Student: The target is a bacterial PqqD family protein: MSDNESGTPRAKWSRSQRFRLTPAGRDAGNSYRQDIVASRAEAGRKSFDEARGAWAARLALEPTDGLYLGELLEAPRTIQEIVAALDGCGPQRSDVRPAIERLVHVRMMELVEPPPAPPAPRWRW

The starting nanobody, numbered sequentially, is: QVQLQESGGGLVQPGGSLRLSCAASGRISSFNRMSWFRQAPGKEREFVATATSSGGKTFYADSVQGRFTVSRDNAKNTVYLQMNSLKPEDTAVYYCAIKDLEYQFIGYGYWGQGTQVTVSS

Here is the predicted structure of the unmutated complex.
């Protein structure tokens, strides 16, 4: 893309839209997990911050992207599910949607084909 | 290190109820999330519900909102899932998982072995 063209994201995603990792995103998420586990395994391993920074630099991602990718290693999720899973972990709620949009743009995540709209559960229940 | 033990699964008729429990033992930071996931044969694992360790927040997947209630007892490091109005599509193995927020490095680092819930139509 002509890159630095930072169009204001106007994603038309529904609240029920789920995201999953692309193969590249899964590889990135798995390497994040591996690097973080290695940083904690033995004396002499890099600290968490160094491991996260090196991971991000190697992949041209942001250090916090490992958190977003990590949440999707377990299951596809909606943005609201990612927000809830990361509440209190550093990223603010307002950070999540732009990060997901960027990760989709760089092809680390993708939309799960929109499922048929489920019958809306009565959310007052 | 951290062990999670689910219980409460079983066979139930549509419309029935079950209550799952998951007790965590071992060292767990005071900042954590305990969550339920489920997986039916041939399908991807699906998020069900989360309870935070502080603030009393809960969050549900749309497919279970209004029918399932997650709660926790922080003193026992135990999370519960009350499942009401069960449907055949709720049939799955239900897994408990915990994320230790002090170490933001591995998503849900500890998982239980799962408990089967079967809703026969």
């Amino acid at each position: 893309m002509s890159d630095n063209e930072s169009g204001t994201p106007r994603a038309k995603w529904s609240r029920s839209q789920r995201f999953r990792l692309t193969p590249a995103g899964r590889d990135a998420g798995n390497s994040y997990r591996q690097d973080i586990v290695a940083s904690r395994a033995e004396a002499g391993r890099k600290s968490f911050d160094e491991a996260r920074g090196a991971w991000a630099a190697r992949l041209a991602l942001e250090p916090t992207d490992g958190l977003y990718l990590g949440e999707l290693l377990e299951a596809p999720r909606t943005i609201q599910e990612i927000v809830a899973a990361l509440d209190g972990c550093g990223p603010q709620r307002s950070d999540v949607r732009p990060a997901i949009e960027r990760l989709v743009h760089v092809r680390m995540m993708e939309l799960v084909e929109p499922p048929p709209a489920p019958p809306a559960p009565r959310w007052r229940w | 290190q951290v062990q999670l033990q689910e219980s409460g699964g079983g066979l139930v008729q549509p419309g029935g109820s079950l209550r799952l429990s998951c007790a965590a033992s071992g060292r767990i930071s005071s900042f954590n999330r305990m969550s339920w996931f489920r997986q039916a044969p041939g399908k991807e694992r699906e998020f069900v519900a989360t309870a935070t360790s502080s603030g009393g927040k809960t969050f549900y997947a749309d497919s279970v909102q209004g029918r399932f209630t997650v709660s926790r007892d922080n003193a026992k490091n135990t999370v519960y899932l009350q499942m009401n109005s069960l449907k055949p599509e709720d049939t799955a193995v239900y897994y408990c998982a915990i994320k230790d927020l002090e170490y933001q490095f591995i998503g849900y680092g500890y998982w239980g072995q799962g408990t089967q819930v079967t809703v026969s139509s």

All structures and binding effects here are predictions, and none is a measurement.

Binder Gly107, in CDR3, only grazes target Glu71 and Glu74. Does the nanobody bind better with glycine 107 to phenylalanine?

Tutor: Yes, it is predicted to bind better, and this becomes the working design. Phe107 rests against target Arg33 and Val37, probably covering surface that glycine leaves bare. Binder Ile106 shifts from target Arg33 to Leu67.

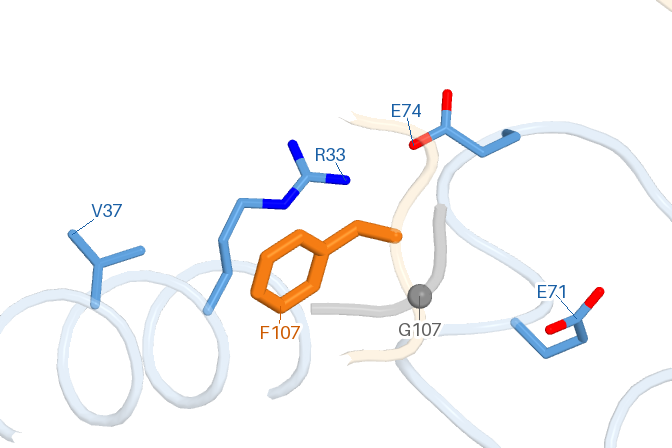
Glycine 107 to phenylalanine near target Arg33, Val37, Glu71 and Glu74, with the old side chain gray, the new orange and the target blue. Here and below, any dashes link polar atoms that lie close in one sampled model; the text counts only contacts that most of the models share.

Student: Binder Phe105 lies against target Arg40. Would phenylalanine 105 to methionine help or hurt?

Tutor: Neither, really, in the prediction. Methionine keeps that contact, so a ring seems unnecessary.

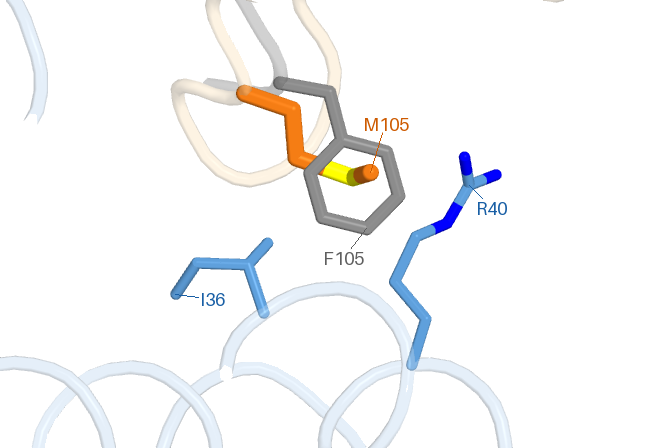
Phenylalanine 105 to methionine near target Ile36 and Arg40.

Student: Binder Phe59, in CDR2, contacts target Ala84. Which way does phenylalanine 59 to glycine shift affinity?

Tutor: Sharply downward, by prediction, and no reliable binding arrangement emerges. Removing the ring probably takes away an important support against this helix.

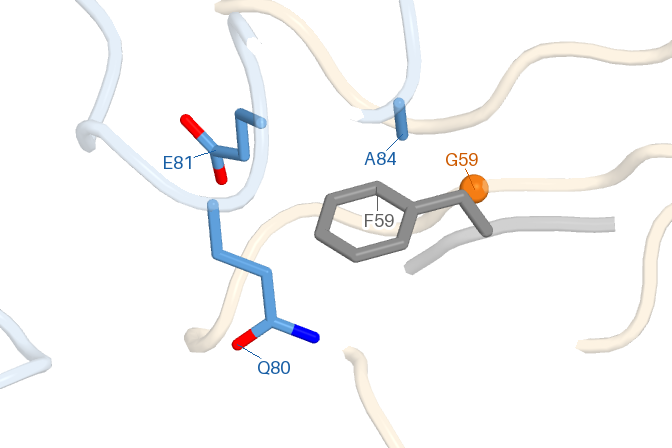
Phenylalanine 59 to glycine near target Gln80, Glu81 and Ala84.

Student: Back at binder Phe105, against target Arg40, does phenylalanine 105 to asparagine improve binding?

Tutor: No, predicted binding is about the same. Asparagine hardly reaches Arg40, suggesting that this contact contributes little here. Phe105 stays.

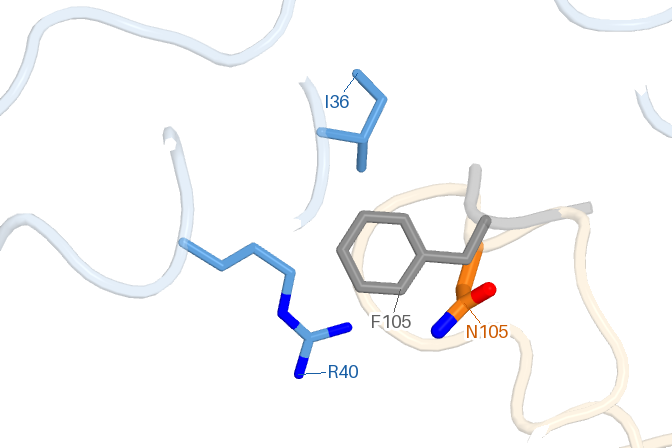
Phenylalanine 105 to asparagine near target Ile36 and Arg40.

Student: Binder Asn32, in CDR1, has no consistent target contact. Would asparagine 32 to aspartate help or hurt?

Tutor: It is expected to help, and joins the working design. Asp32 makes no consistent contact either. Binder Tyr103 gains one with target Val37, but the contacts offer no clear explanation.

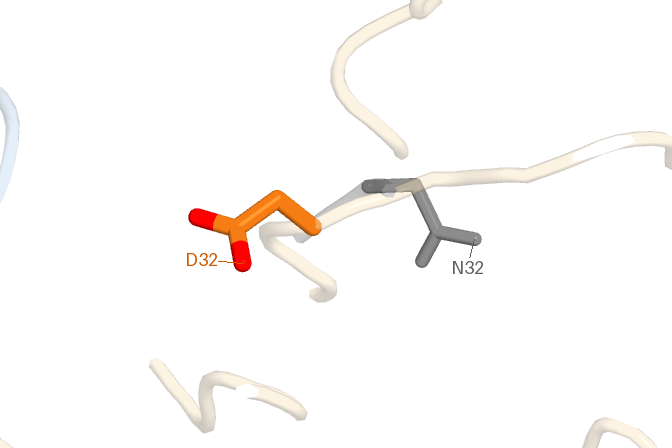
Asparagine 32 to aspartate, with no target residue close enough to draw.

Student: Binder Thr52 also lacks a lasting contact. Where does threonine 52 to arginine move affinity?

Tutor: Upward; affinity likely rises, so Arg52 is kept. It forms a salt bridge with target Asp87, presumably because its long, positive side chain reaches a carboxylate that threonine cannot.

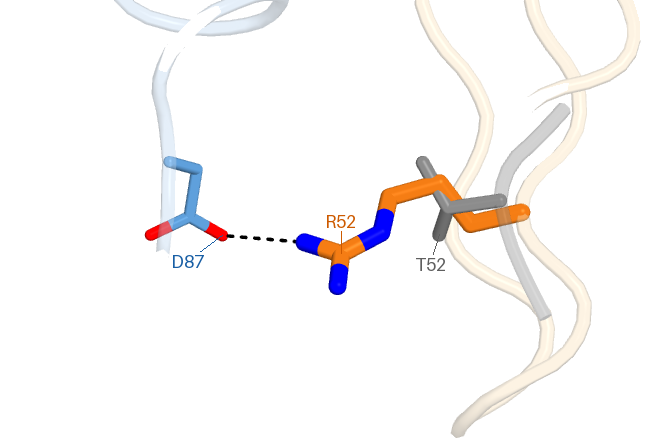
Threonine 52 to arginine near target Asp87.

Student: Binder Ile106 touches target Tyr32 and Leu67, while Phe107 touches target Tyr32, Arg33 and Ile36. Is binding better with isoleucine 106 to phenylalanine plus phenylalanine 107 to glycine?

Tutor: No, it is predicted to be far worse. Phe106 meets target Tyr32, Arg33, Gly70 and Leu73, but Gly107 only brushes the surface. The binder shifts, and its Glu44 loses target Arg20 and Pro76. A ring at 106 apparently cannot replace one at 107, though the two effects are not separated.

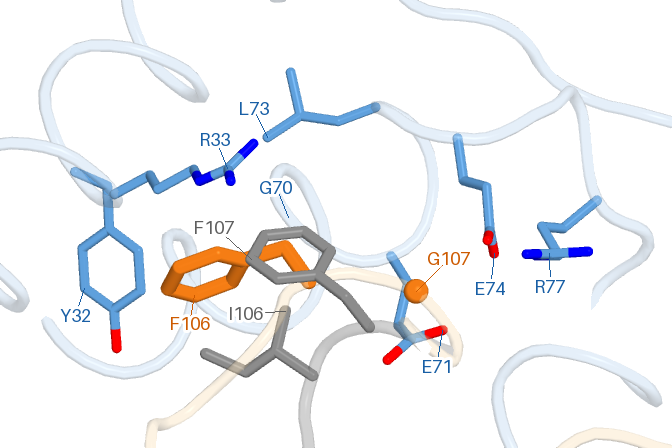
Isoleucine 106 to phenylalanine and phenylalanine 107 to glycine near target Tyr32, Arg33, Gly70 and Leu73, with the old binder overlaid on the new pose.

Student: Binder Arg33 hydrogen-bonds to the backbone of target Ala85 and Asp87, and binder Lys57 forms a salt bridge with Asp87. Would arginine 33 to lysine with lysine 57 to arginine help or hurt?

Tutor: They hurt badly in the prediction. Both charges and all those interactions persist, so the contacts do not explain the drop, and neither substitution can be singled out.

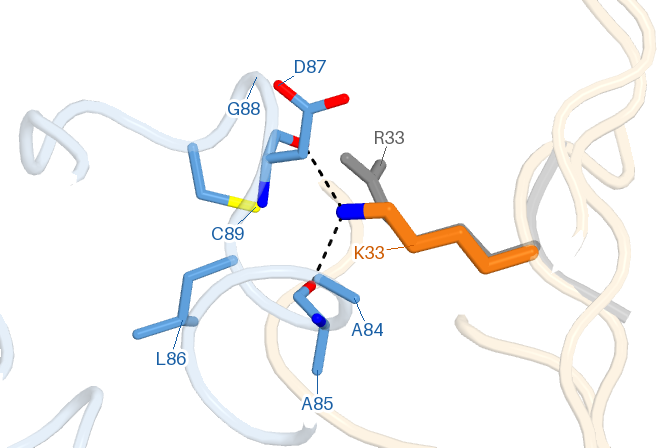
Arginine 33 to lysine beside the target stretch from Ala84 to Cys89.

Student: With binder Arg33 on that same backbone and Phe107 against target Tyr32, Arg33 and Ile36, how does affinity shift with arginine 33 to tyrosine plus phenylalanine 107 to glycine?

Tutor: Steeply downward, as modelled. Binder Tyr33 keeps only the bond to Asp87, Gly107 makes glancing contacts, and Ile106 loses target Leu67. Given the first mutant, the missing ring is a likely cause, although tyrosine may contribute.

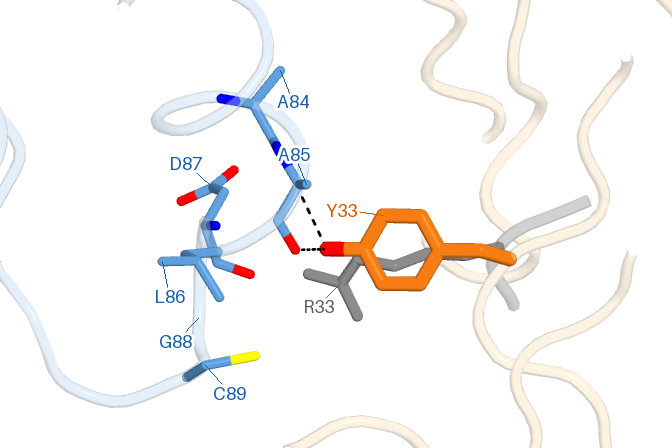
Arginine 33 to tyrosine beside the target stretch from Ala84 to Cys89.

Student: Binder Ser29 has no regular contact with the target. Does serine 29 to glutamate improve binding?

Tutor: No, computed binding is about the same. Glu29 finds no partner either, which probably explains it. The working design keeps serine.

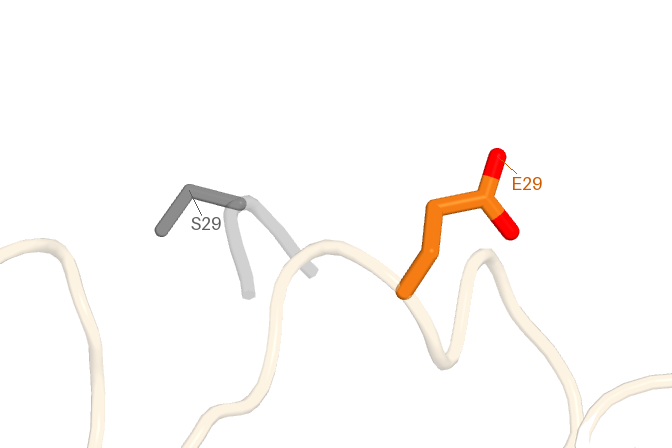
Serine 29 to glutamate, with the old binder overlaid on the new pose and no target residue near enough to draw.

Student: Binder Lys99 forms a salt bridge with target Glu71, and Tyr103 lies against target Val37 and Arg40. Would lysine 99 to arginine with tyrosine 103 to arginine help or hurt?

Tutor: They are predicted to hurt. Arg99 bonds to the backbone of target Ala85 but lacks the salt bridge, while Arg103 puts positive charge beside target Arg40. The lost attraction, the added repulsion or both could be responsible.

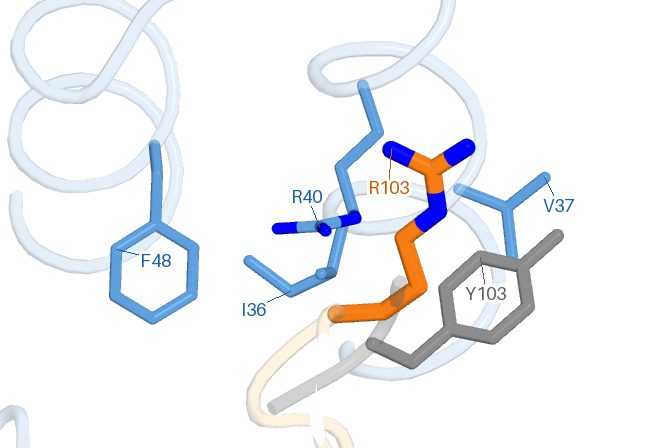
Tyrosine 103 to arginine near target Ile36, Val37, Arg40 and Phe48.

Student: Binder Phe59 covers target Gln80, Glu81 and Ala84, and Gln104 touches target Phe48. Which way does affinity go with phenylalanine 59 to lysine plus glutamine 104 to valine?

Tutor: Downward; affinity likely drops, although both keep their neighbours. Flexible lysine may pack less well than a flat ring, consistent with the glycine result at 59, but valine could share the blame.

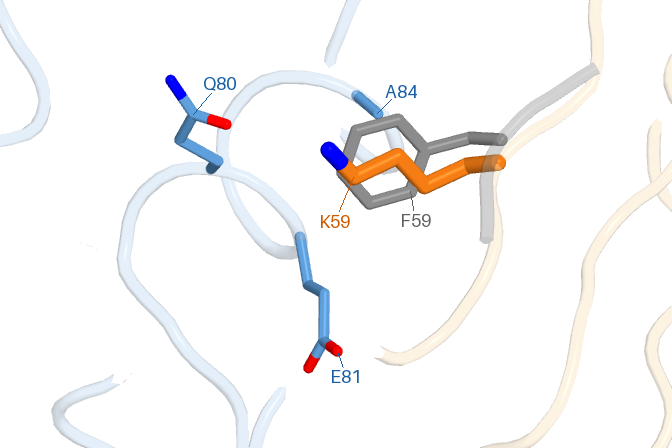
Phenylalanine 59 to lysine near target Gln80, Glu81 and Ala84.

Student: Binder Arg33 bonds to the backbone of target Ala85 and Asp87, Gln104 touches target Phe48, and Ile106 touches target Tyr32 and Leu67. Is binding better with arginine 33 to threonine, glutamine 104 to histidine and isoleucine 106 to leucine?

Tutor: Yes, predicted binding improves, and all three enter the working design. Thr33 and His104 have no consistent contacts, while Leu106 meets target Phe48 and Leu67, and Phe107 gains target Leu73. Binder Arg52 trades its salt bridge for bonds to the backbone of target Ala84 and Asp87, perhaps taking over the old arginine's role. No single substitution can take the credit.

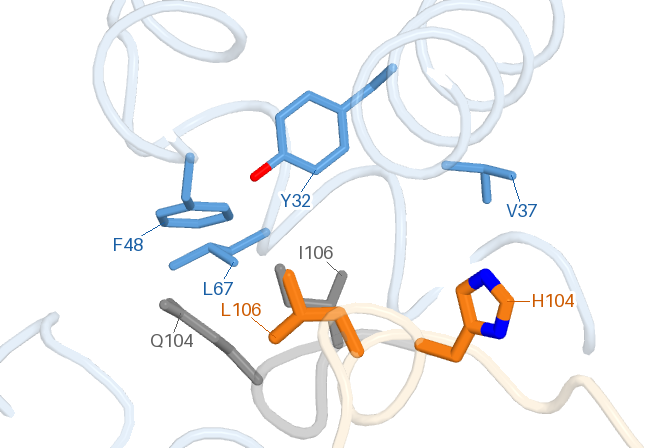
Isoleucine 106 to leucine and glutamine 104 to histidine near target Tyr32, Val37, Phe48 and Leu67.

Student: Binder Ser54 has no stable target contact. Would serine 54 to aspartate help or hurt?

Tutor: It is expected to hurt. Asp54 gains no partner, binder Arg45 loses a backbone bond to target Glu74, and Leu106 moves from target Phe48 to Cys89. The cause is unclear, though negative charge may be unwelcome in the loop facing target Asp87.

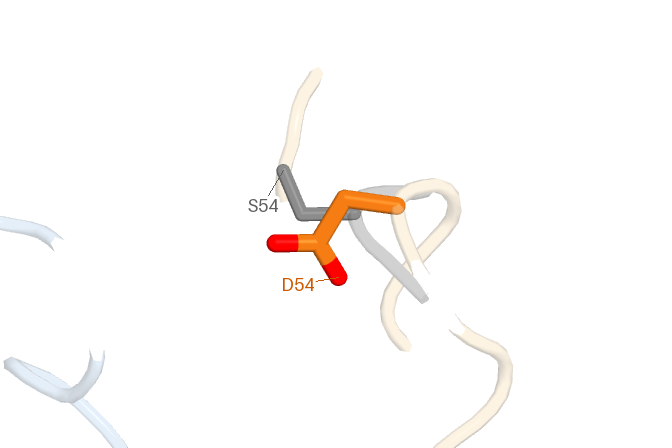
Serine 54 to aspartate, with no target residue close enough to draw.

Student: Binder Leu101 now lacks a consistent contact, and Tyr103 touches target Ile36 and Arg40. Where does leucine 101 to serine plus tyrosine 103 to proline move affinity?

Tutor: Upward in the prediction, so both are kept. Neither new residue holds a contact, but binder Phe105 picks up target Ile36 and Arg40, and Leu106 swaps target Phe48 for Cys89. Proline may stiffen the loop and serine may remove exposed hydrophobic surface, but their shares are unknown.

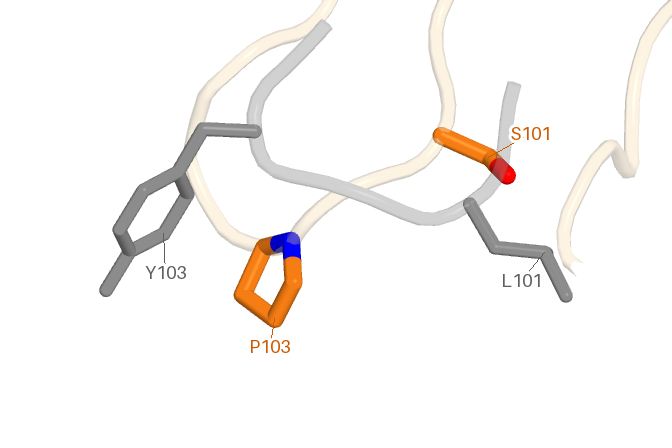
Tyrosine 103 to proline and leucine 101 to serine, with the old binder overlaid on the new pose and no target residue near enough to draw.

Student: Binder Phe59 rests on target Glu81, Ala84 and Ala85. Does phenylalanine 59 to tyrosine improve binding?

Tutor: No, modelled binding is about the same, and Phe59 stays. Tyrosine covers the same residues, suggesting that the ring matters and the hydroxyl adds little.

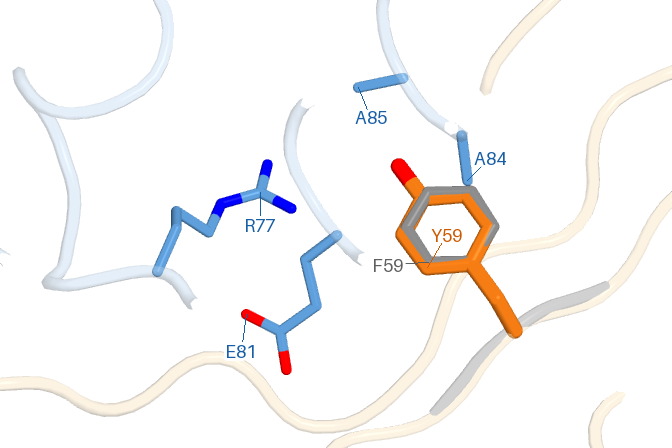
Phenylalanine 59 to tyrosine near target Arg77, Glu81, Ala84 and Ala85.

Student: Binder Glu102 packs against target Arg40 and forms a salt bridge with it. Would glutamate 102 to aspartate help or hurt?

Tutor: Neither, really, by prediction, so Glu102 remains. The shorter aspartate loses the contact, implying that this bridge is worth little.

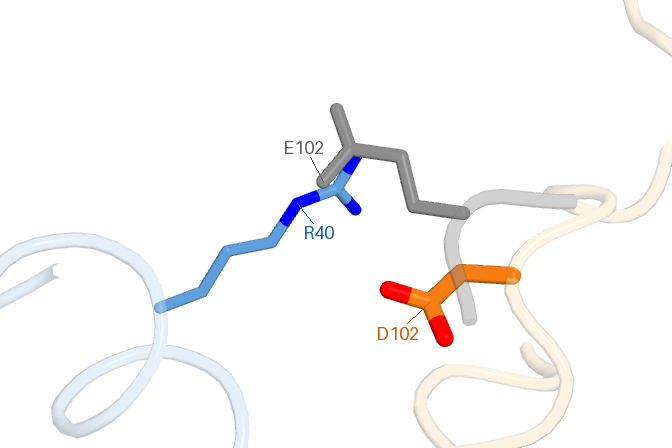
Glutamate 102 to aspartate near target Arg40.

Student: Which design comes out best overall?

Tutor: The one carrying Asp32, Thr33, Arg52, Ser101, Pro103, His104, Leu106 and Phe107. It is predicted to bind far better than the start, with a confidently modelled interface: QVQLQESGGGLVQPGGSLRLSCAASGRISSFDTMSWFRQAPGKEREFVATARSSGGKTFYADSVQGRFTVSRDNAKNTVYLQMNSLKPEDTAVYYCAIKDSEPHFLFYGYWGQGTQVTVSS

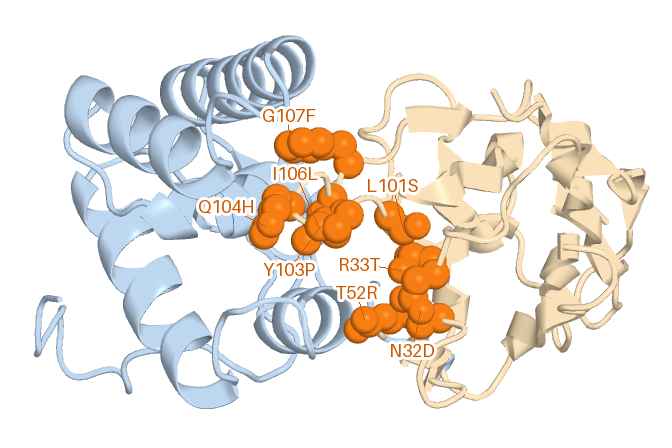
The final complex, with the target pale blue, the binder pale orange and the changed side chains as orange spheres.

Student: What does this target want from a binder?

Tutor: The predictions favor aromatic rings at two binder positions: 107, against target Tyr32, Arg33 and Leu73, and 59, against target Glu81, Ala84 and Ala85. They also favor arginine at 52, reaching the target around Asp87.

The best model retains salt bridges from binder Lys57 to target Asp87 and from Lys99 to target Glu71. Framework residues Phe37, Glu44, Arg45, Phe47 and Trp111 cover the target from Glu74 to Glu81, though their contributions are untested. Binder positions 29, 102 and 105 tolerate the substitutions tried.

The predictions argue against glycine at 59 or 107 and aspartate at 54. Less certainly, because these come in combinations, they discourage positive charge beside target Arg40 and treating lysine and arginine as interchangeable.